# Refining a minibinder against a NifU family protein

The target, a NifU family protein from an Elusimicrobiota bacterium: MIKIVEVQATPNPDALKFIADARLVERGAKSYEDAAAAQGHPLAEALFAAGPVSSVFLLDRFVTVTKFPNGDWAALEPKIRAALEAHAQPAAPAATEAAAGGEDVLARINAVIDENVRPALAGDGGGLQVVDFSDNILSVHYQGACGGCPSASAGTLFAIQNLLQRMVDPKIQVVSV

The starting 63-residue minibinder: SDDDDDEEFAREFYRFSRLIEAMLKKLPPEEAEEFRRENYEFFRQERERYLKERRKKRRKKKN

Here is the predicted structure of the unmutated complex.
């Protein structure tokens, strides 16, 4: 049974980080940009059902839950904790090679995005959902805080691509879906 | 109006610059400088392209 041992603030007041006592994902990260993306994933479904949750992010031992701006953490935080403790389990690795020695390029991509990109986007209230990675093309759903900022939106995608090319693999290209 | 374009640019540039500066915090200084240069140049080019498209739409409205 997973227990939440700590709740940490983030630079985004609409996001809280819930620290578990065991790993929630074995490798890489899981990101759910909306309730539709959570379908078929019991923990994510329960988190979106707990209240006005706009996105969910899992990495290693923690879950970052982002609420809509009009949500109230006083009401939402206990419901998120209850959902995590009721539904979170050490994720059974879906991959047959959970102990394999090879590094997953997608896991490296997610690590860079989580460390360098999502905090920057969260500062403006935006977000990024990784939809797919195939043939060196990373498909993302980008949500910017400035609706109708086409130059900034295009620039953000270019910056993410440039960063991943520098830190992971120069062949990576990023497209918005 | 051209004044609306200038205000829009200032908002977009401010948001973009904050994003770029946050992303480069963990890069080595040389990488950070190149990252900054490339991304600001791309943003400038995209803004110029956007303004050209907006001018075409305004001319069509006059007809």

The binder laid two helices and their connecting loop against a largely helical target surface. Small and hydrophobic target residues, including Ala120, Leu121, Gly155, Phe158, Ala159 and Leu163, formed the middle of the site, with Glu115, Asp124 and Arg166 around the rim. Residues numbered above 100 are the target's, and the rest are the binder's unless marked otherwise.

All structures and binding changes here were computed, not observed. In each round, mutations were made in the best design so far, the parent.

## Round 1: K26R and E31K

The binder's loop residue Lys26 formed a salt bridge with the target's Glu115, and Glu31, in helix 2, formed one with Arg166. In silico, the variant's affinity declined sharply, and the parent was kept. No reliable pose emerged. Placing lysine opposite Arg166 probably turned attraction into repulsion, although K26R may have contributed.

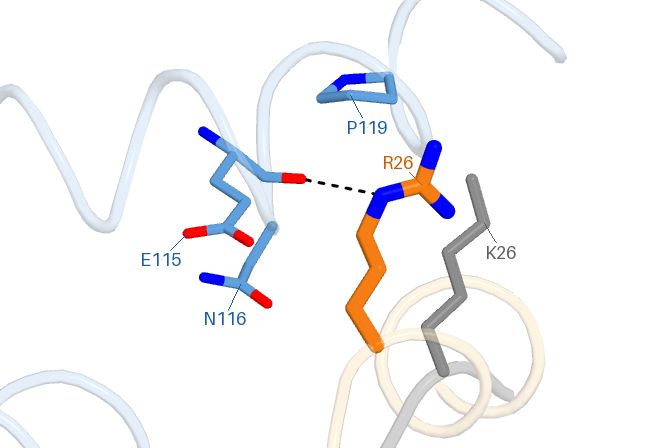
K26R near Glu115, Asn116 and Pro119, with the old side chain gray, the new one orange and target residues blue. These views use one predicted model apiece and draw its polar contacts as dashes; the text counts only contacts that most of the models share.

## Round 2: E38M and F42L

In helix 2, Glu38 hydrogen-bonded to Asn162 and paired with Arg166, while Phe42 lay against Ala154, Gly155 and Phe158. Introduced together, the mutations were predicted to impair binding severely and were dropped. The variant could not be placed with confidence. Methionine cannot replace a carboxylate's polar bonds, and leucine offers less surface than phenylalanine, so either could have been costly.

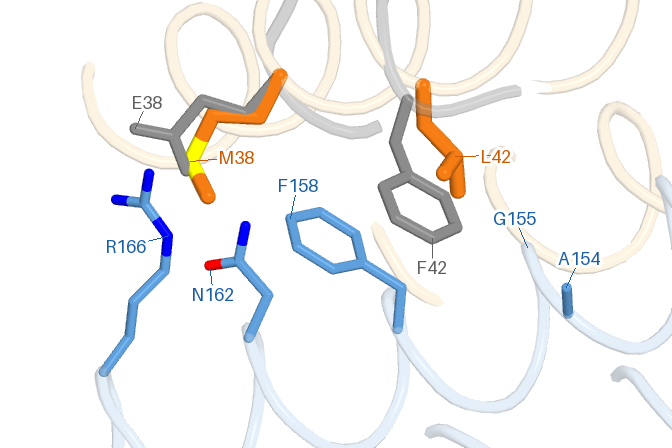
F42L and E38M laid onto the parent's pose, near Ala154, Gly155, Phe158, Asn162 and Arg166.

## Round 3: E12L and M23F

In helix 1, Glu12 rested on Cys149, and Met23 on Val117 and Ala159. Relative to the parent, the modelled pair seemed to disfavor complex formation strongly and was set aside. Its pose was uncertain. Perhaps a rigid ring fitted poorly where flexible methionine had sat, but the contribution of E12L was unknown.

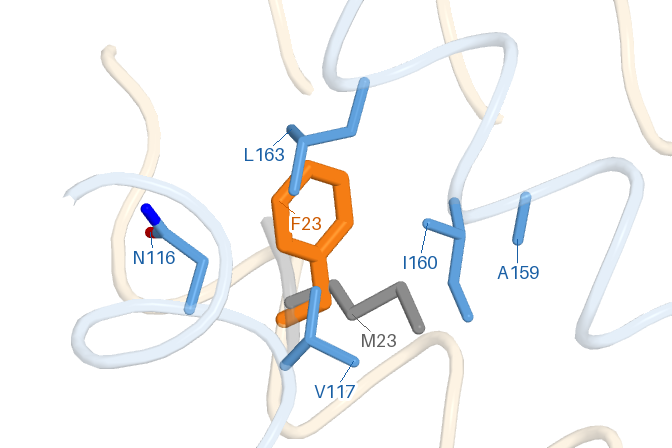
M23F laid onto the parent's pose, among Asn116, Val117, Ala159, Ile160 and Leu163.

## Round 4: F42V and F43Y

Phe42 covered Ala154, Gly155 and Phe158, and its neighbor Phe43 touched Ser151 and Ala152. The mutations weakened predicted binding, so the starting design remained the parent. Val42 reached only Phe158, and Tyr43 only Ser151. The thinner packing suggested that this patch of small target residues suited broad, nonpolar rings.

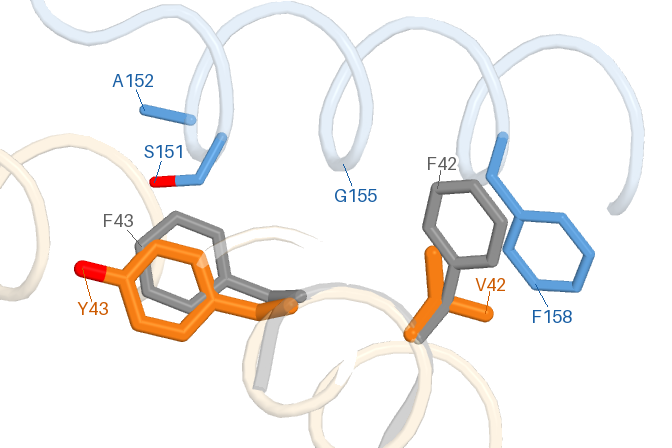
F42V and F43Y near Ser151, Ala152, Gly155 and Phe158, with the old binder laid onto the new pose.

## Round 5: R15W and K26N

Arg15, in helix 1, leaned on Cys146, while Lys26 paired with Glu115. Judged against the parent, the mutations conferred improved binding in the prediction, and both were carried forward. Trp15 packed against the target's Thr10, Pro11 and Asp124, and Asn26 hydrogen-bonded to Glu115 and Asn116. Glu12 also gained hydrogen bonds to the backbone of Ser151 and Ala152. The indole plausibly helped by covering fresh surface, though its effect was not isolated.

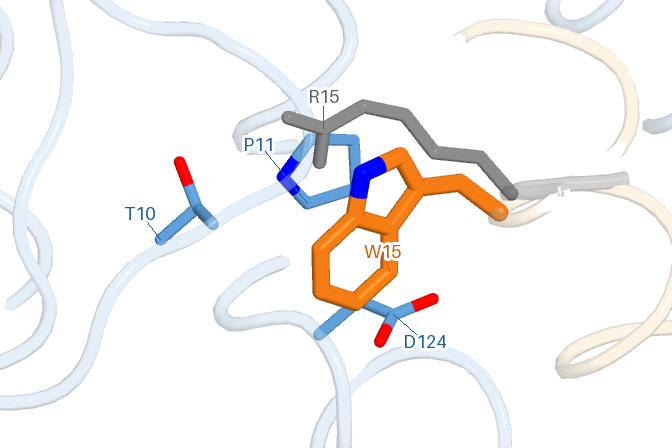
R15W beside the target's Thr10, Pro11 and Asp124, with the old binder laid onto the new pose.

## Round 6: A22K and Y50E

Ala22, in helix 1, touched Ala120, and Tyr50, in helix 2, touched Pro150. The variant's computed affinity improved, and it became the parent. Lys22 stayed on Ala120, Glu50 made no lasting target contact, and Trp15 extended to the target's Ala9. However, Glu12 lost its backbone hydrogen bonds, and Phe16 left Ala152. These contacts did not readily explain the gain.

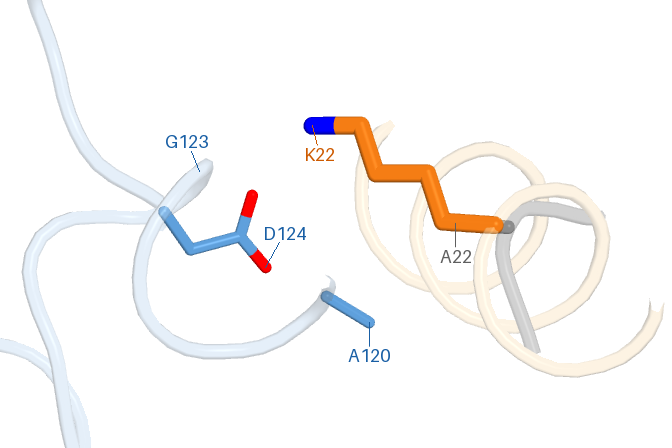
A22K near Ala120, Gly123 and Asp124.

## Round 7: F16E and N26D

Phe16, in helix 1, lay over Gly155, and Asn26 hydrogen-bonded to Glu115. In this binder, the pair had essentially no predicted effect on binding and was not adopted. Glu16 still touched Gly155 and added hydrogen bonds to Thr156. Asp26 bonded to Asn116 but brought its negative charge close to Glu115, which now paired with Lys25. Gains and penalties may have cancelled.

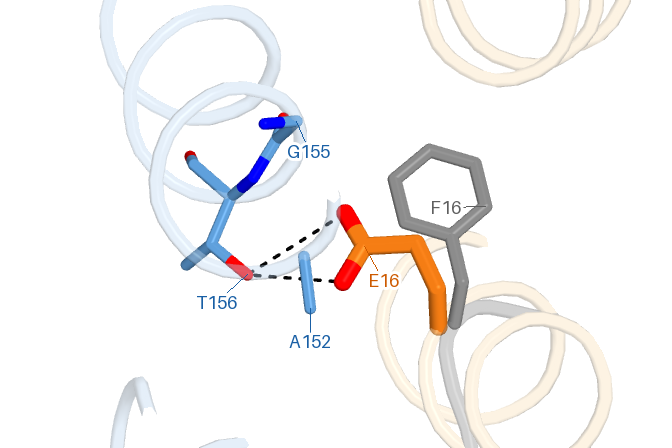
F16E near Ala152, Gly155 and Thr156.

## Round 8: W15R and L19M

Trp15 covered the target's Ala9, Thr10, Pro11 and Asp124, while Leu19, a helical turn away, sat against Ala120, Leu121 and Thr156. The changes were predicted to disfavor complex formation, and the parent stood. Arg15 only grazed Asp124 and Cys146. Met19 kept leucine's partners, although Met23 lost a contact with Ile160. Despite new hydrogen bonds from Lys25 and Glu50, losing the indole's packing probably hurt.

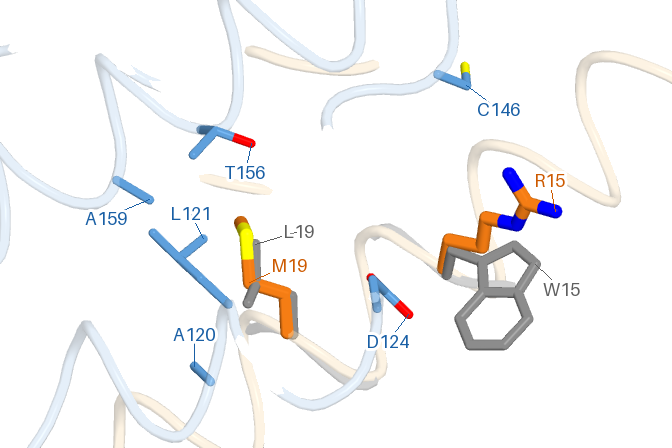
L19M and W15R near Ala120, Leu121, Asp124, Cys146 and Thr156, with the old binder laid onto the new pose.

## Round 9: W15N and L19M

Trp15, on the target's N-terminal loop, now became asparagine, and Leu19, against Ala120, Leu121 and Thr156, again became methionine. This weakened modelled binding and was discarded. Asn15 hardly reached Asp124, while Met19 behaved as before. The result again pointed to the value of tryptophan, but L19M was present both times and could have accounted for the decline.

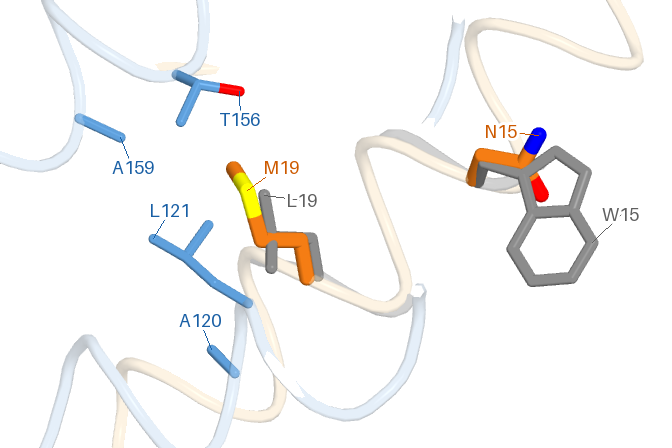
L19M near Ala120, Leu121, Thr156 and Ala159 in the variant also carrying W15N, with the old binder laid onto the new pose.

## Round 10: L19Y and E38M

Leu19 occupied the patch around Leu121, and Glu38 engaged Asn162 and Arg166. Against the parent, the mutations conferred greatly diminished predicted binding, and neither was retained. Met38 merely brushed Glu38's former partners. Tyr19 reached Asp124 as well, but Trp15 lost the target's Ala9, and the binder's Leu27 came off Leu163 and Met167. The bulkier ring may have unseated the binder, compounding the loss of polar bonds.

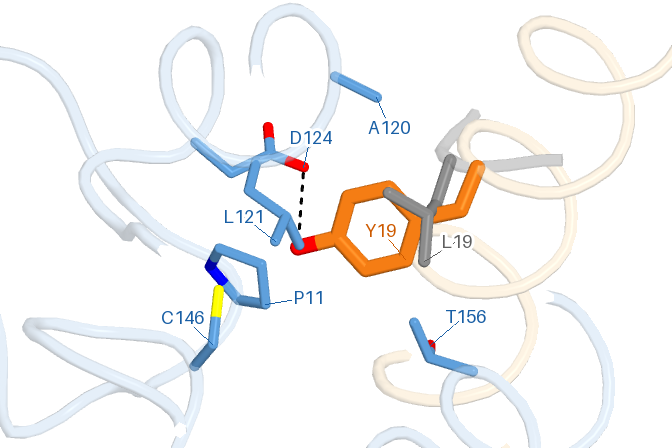
L19Y among the target's Pro11, Ala120, Leu121, Asp124, Cys146 and Thr156.

## Round 11: R18A and F35I

Arg18, in helix 1, by now only skimmed Asp124, whereas Phe35, in helix 2, nestled among Ala159, Asn162, Leu163 and Arg166. In silico, affinity fell steeply, leaving the parent in place. Ala18 had no persistent contact, and Ile35 retained only Arg166. Leu27 lost Leu163, and Trp15 shifted toward Cys146 and Ala152. Isoleucine likely underfilled the space that the ring had occupied.

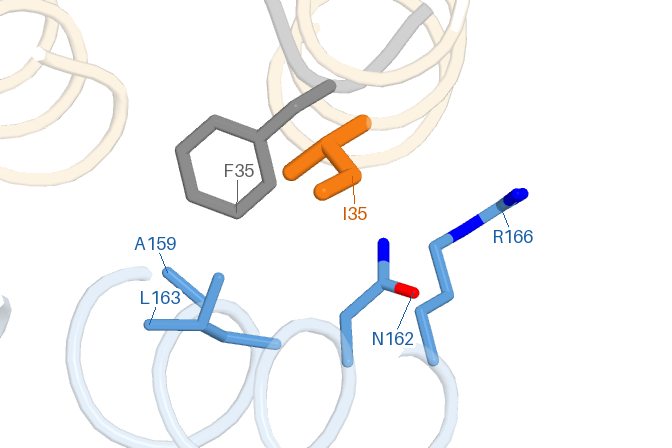
F35I near Ala159, Asn162, Leu163 and Arg166.

## Round 12: R18P and E34L

Arg18 lightly touched Asp124, and Glu34, in helix 2, formed a salt bridge with Arg166. Together, the mutations were predicted to impair binding greatly and were not kept. Pro18 made no stable contact, Leu34 scarcely met Arg166, and Met23 lost Ile160. Proline may have strained helix 1, while leucine removed a favorable charge pair.

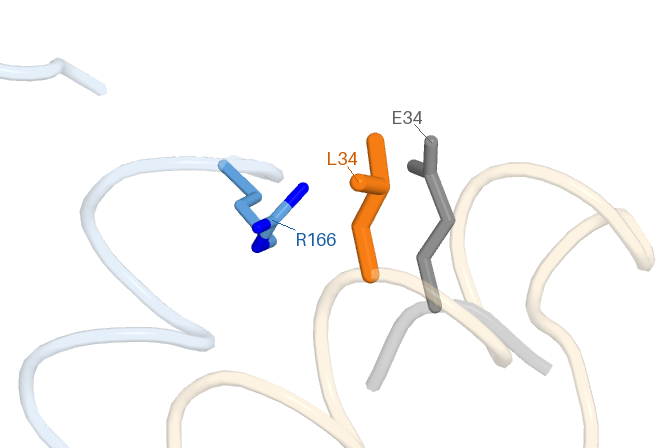
E34L beside Arg166.

## Round 13: E12H and L19Y

Glu12 sat at the edge of Ser151, and Leu19 packed against Ala120, Leu121 and Thr156. Relative to the parent, the pair seemed to disfavor the modelled complex and was dropped. His12 packed against Cys146 and Cys149, and Tyr19 hydrogen-bonded to Asp124. Yet Trp15 again lost the target's Ala9, and Leu27 again lost Leu163. That recurrence suggested tyrosine was too bulky here.

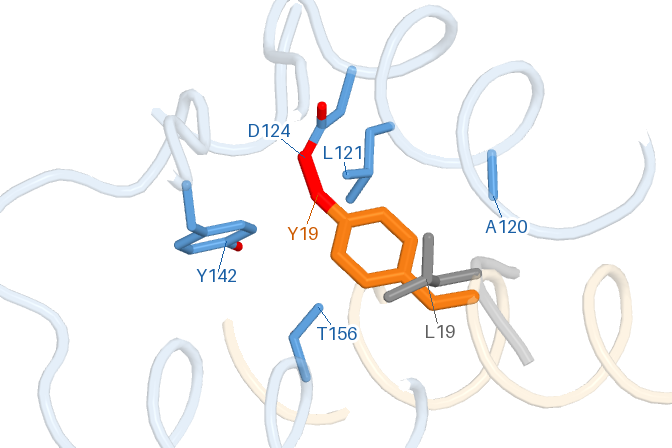
L19Y among Ala120, Leu121, Asp124, Tyr142 and Thr156.

## Round 14: F16N and F35W

Phe16 rested on Gly155, and Phe35 on Ala159, Asn162, Leu163 and Arg166. The mutations weakened predicted binding drastically, and the parent was unchanged. Asn16 hydrogen-bonded to Thr156, much as Glu16 had. Trp35 kept phenylalanine's partners, but Leu27 lost Leu163 and Met167, and Glu34 lost its salt bridge, despite new polar contacts elsewhere. Crowding by the larger ring seemed the likelier cause.

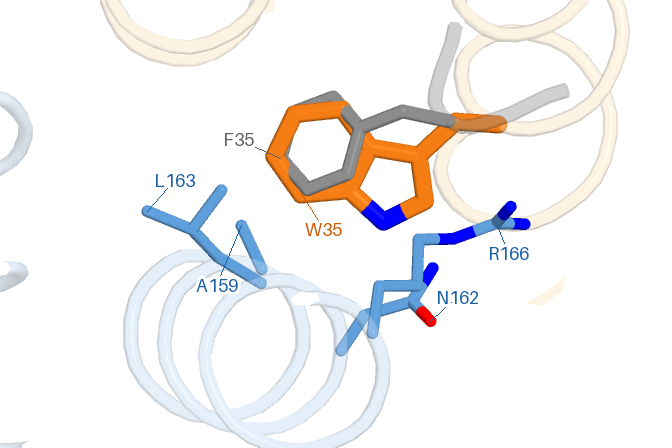
F35W against Ala159, Asn162, Leu163 and Arg166.

## Round 15: K22M and E38D

Lys22 lay on Ala120, and Glu38 bonded to both Asn162 and Arg166. Judged against the parent, the pair conferred diminished computed binding and was left behind. Met22 still touched Ala120. Asp38 preserved the salt bridge but lost the hydrogen bond to Asn162, presumably because it was too short. Removing the charge at position 22 may also have mattered.

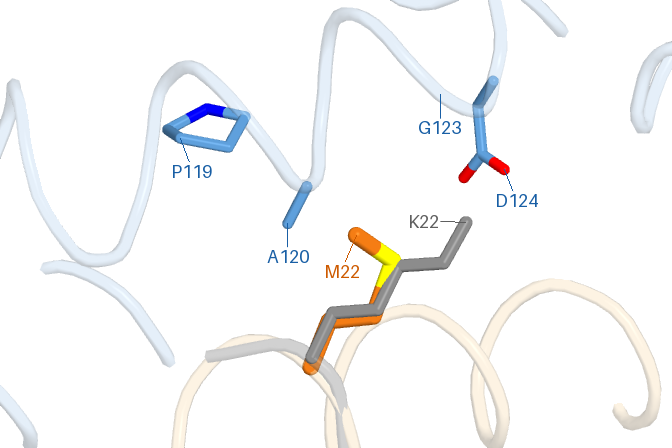
K22M near Pro119, Ala120, Gly123 and Asp124.

## Round 16: R47W and K57A

Arg47 and Lys57, both in helix 2, had no sustained contact with the target. The variant's predicted affinity improved, and both mutations were carried forward. Trp47 just brushed Cys149 and Ser151, and Ala57 remained uninvolved. Nearby, Phe43 gained packing against Ala152, and Glu46 a backbone hydrogen bond with Ser151. The benefit may have come indirectly, through better seating of helix 2.

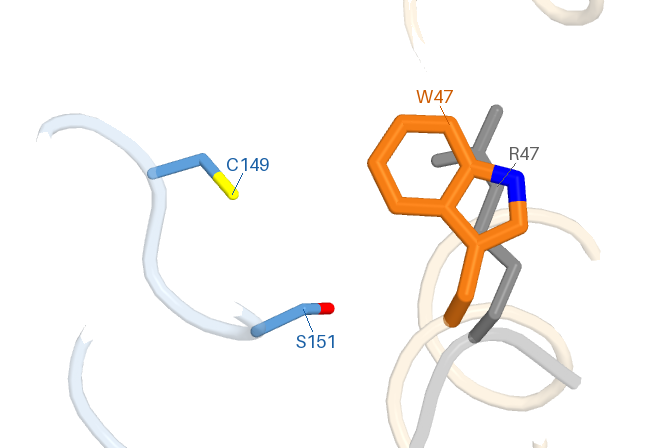
R47W beside Cys149 and Ser151.

## The final design

The best design overall: SDDDDDEEFAREFYWFSRLIEKMLKNLPPEEAEEFRRENYEFFRQEWERELKERRKARRKKKN

It carried R15W, A22K, K26N, R47W, Y50E and K57A. It was predicted to bind far better than the start, with a confidently modelled interface.

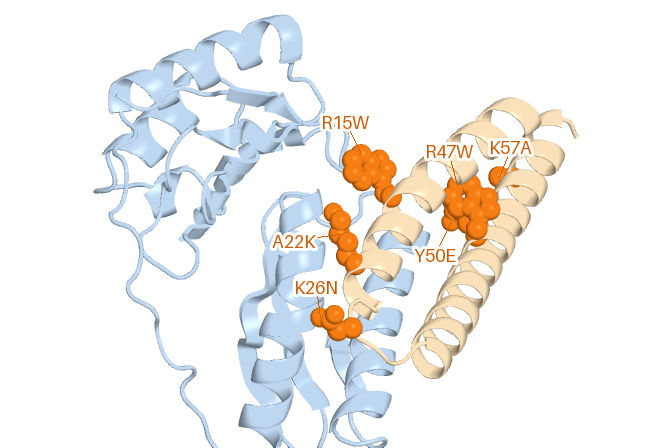
The final complex, with the target pale blue, the binder pale orange and side chains that differ from the start as orange spheres.

## What the target wants

Mutations always came in pairs, so single-position preferences remained inferences. On binder helix 1, the predictions favored tryptophan at 15 to cover the target's N-terminal loop, leucine at 19 against Ala120 and Leu121, and flexible methionine at 23 against Ala159 and Ile160. Position 16 appeared to tolerate glutamate, at least alongside N26D. In the loop, Leu27 covered Leu163 and Met167, and it lost contact in several variants predicted to bind worse.

On helix 2, the predictions favored phenylalanine at 35, where both a smaller and a larger residue accompanied steep declines, and retention of Phe42 and Phe43 over the surface from Ser151 to Phe158. Glutamates at 34 and 38 suited Arg166, with Glu38 long enough to reach Asn162 too. Asn39, never varied, hydrogen-bonded to the backbone of Ala159.

The predictions argued against removing or reversing negative charge near Arg166, putting tyrosine at 19 or another ring at 23, shrinking position 42, and placing proline inside helix 1.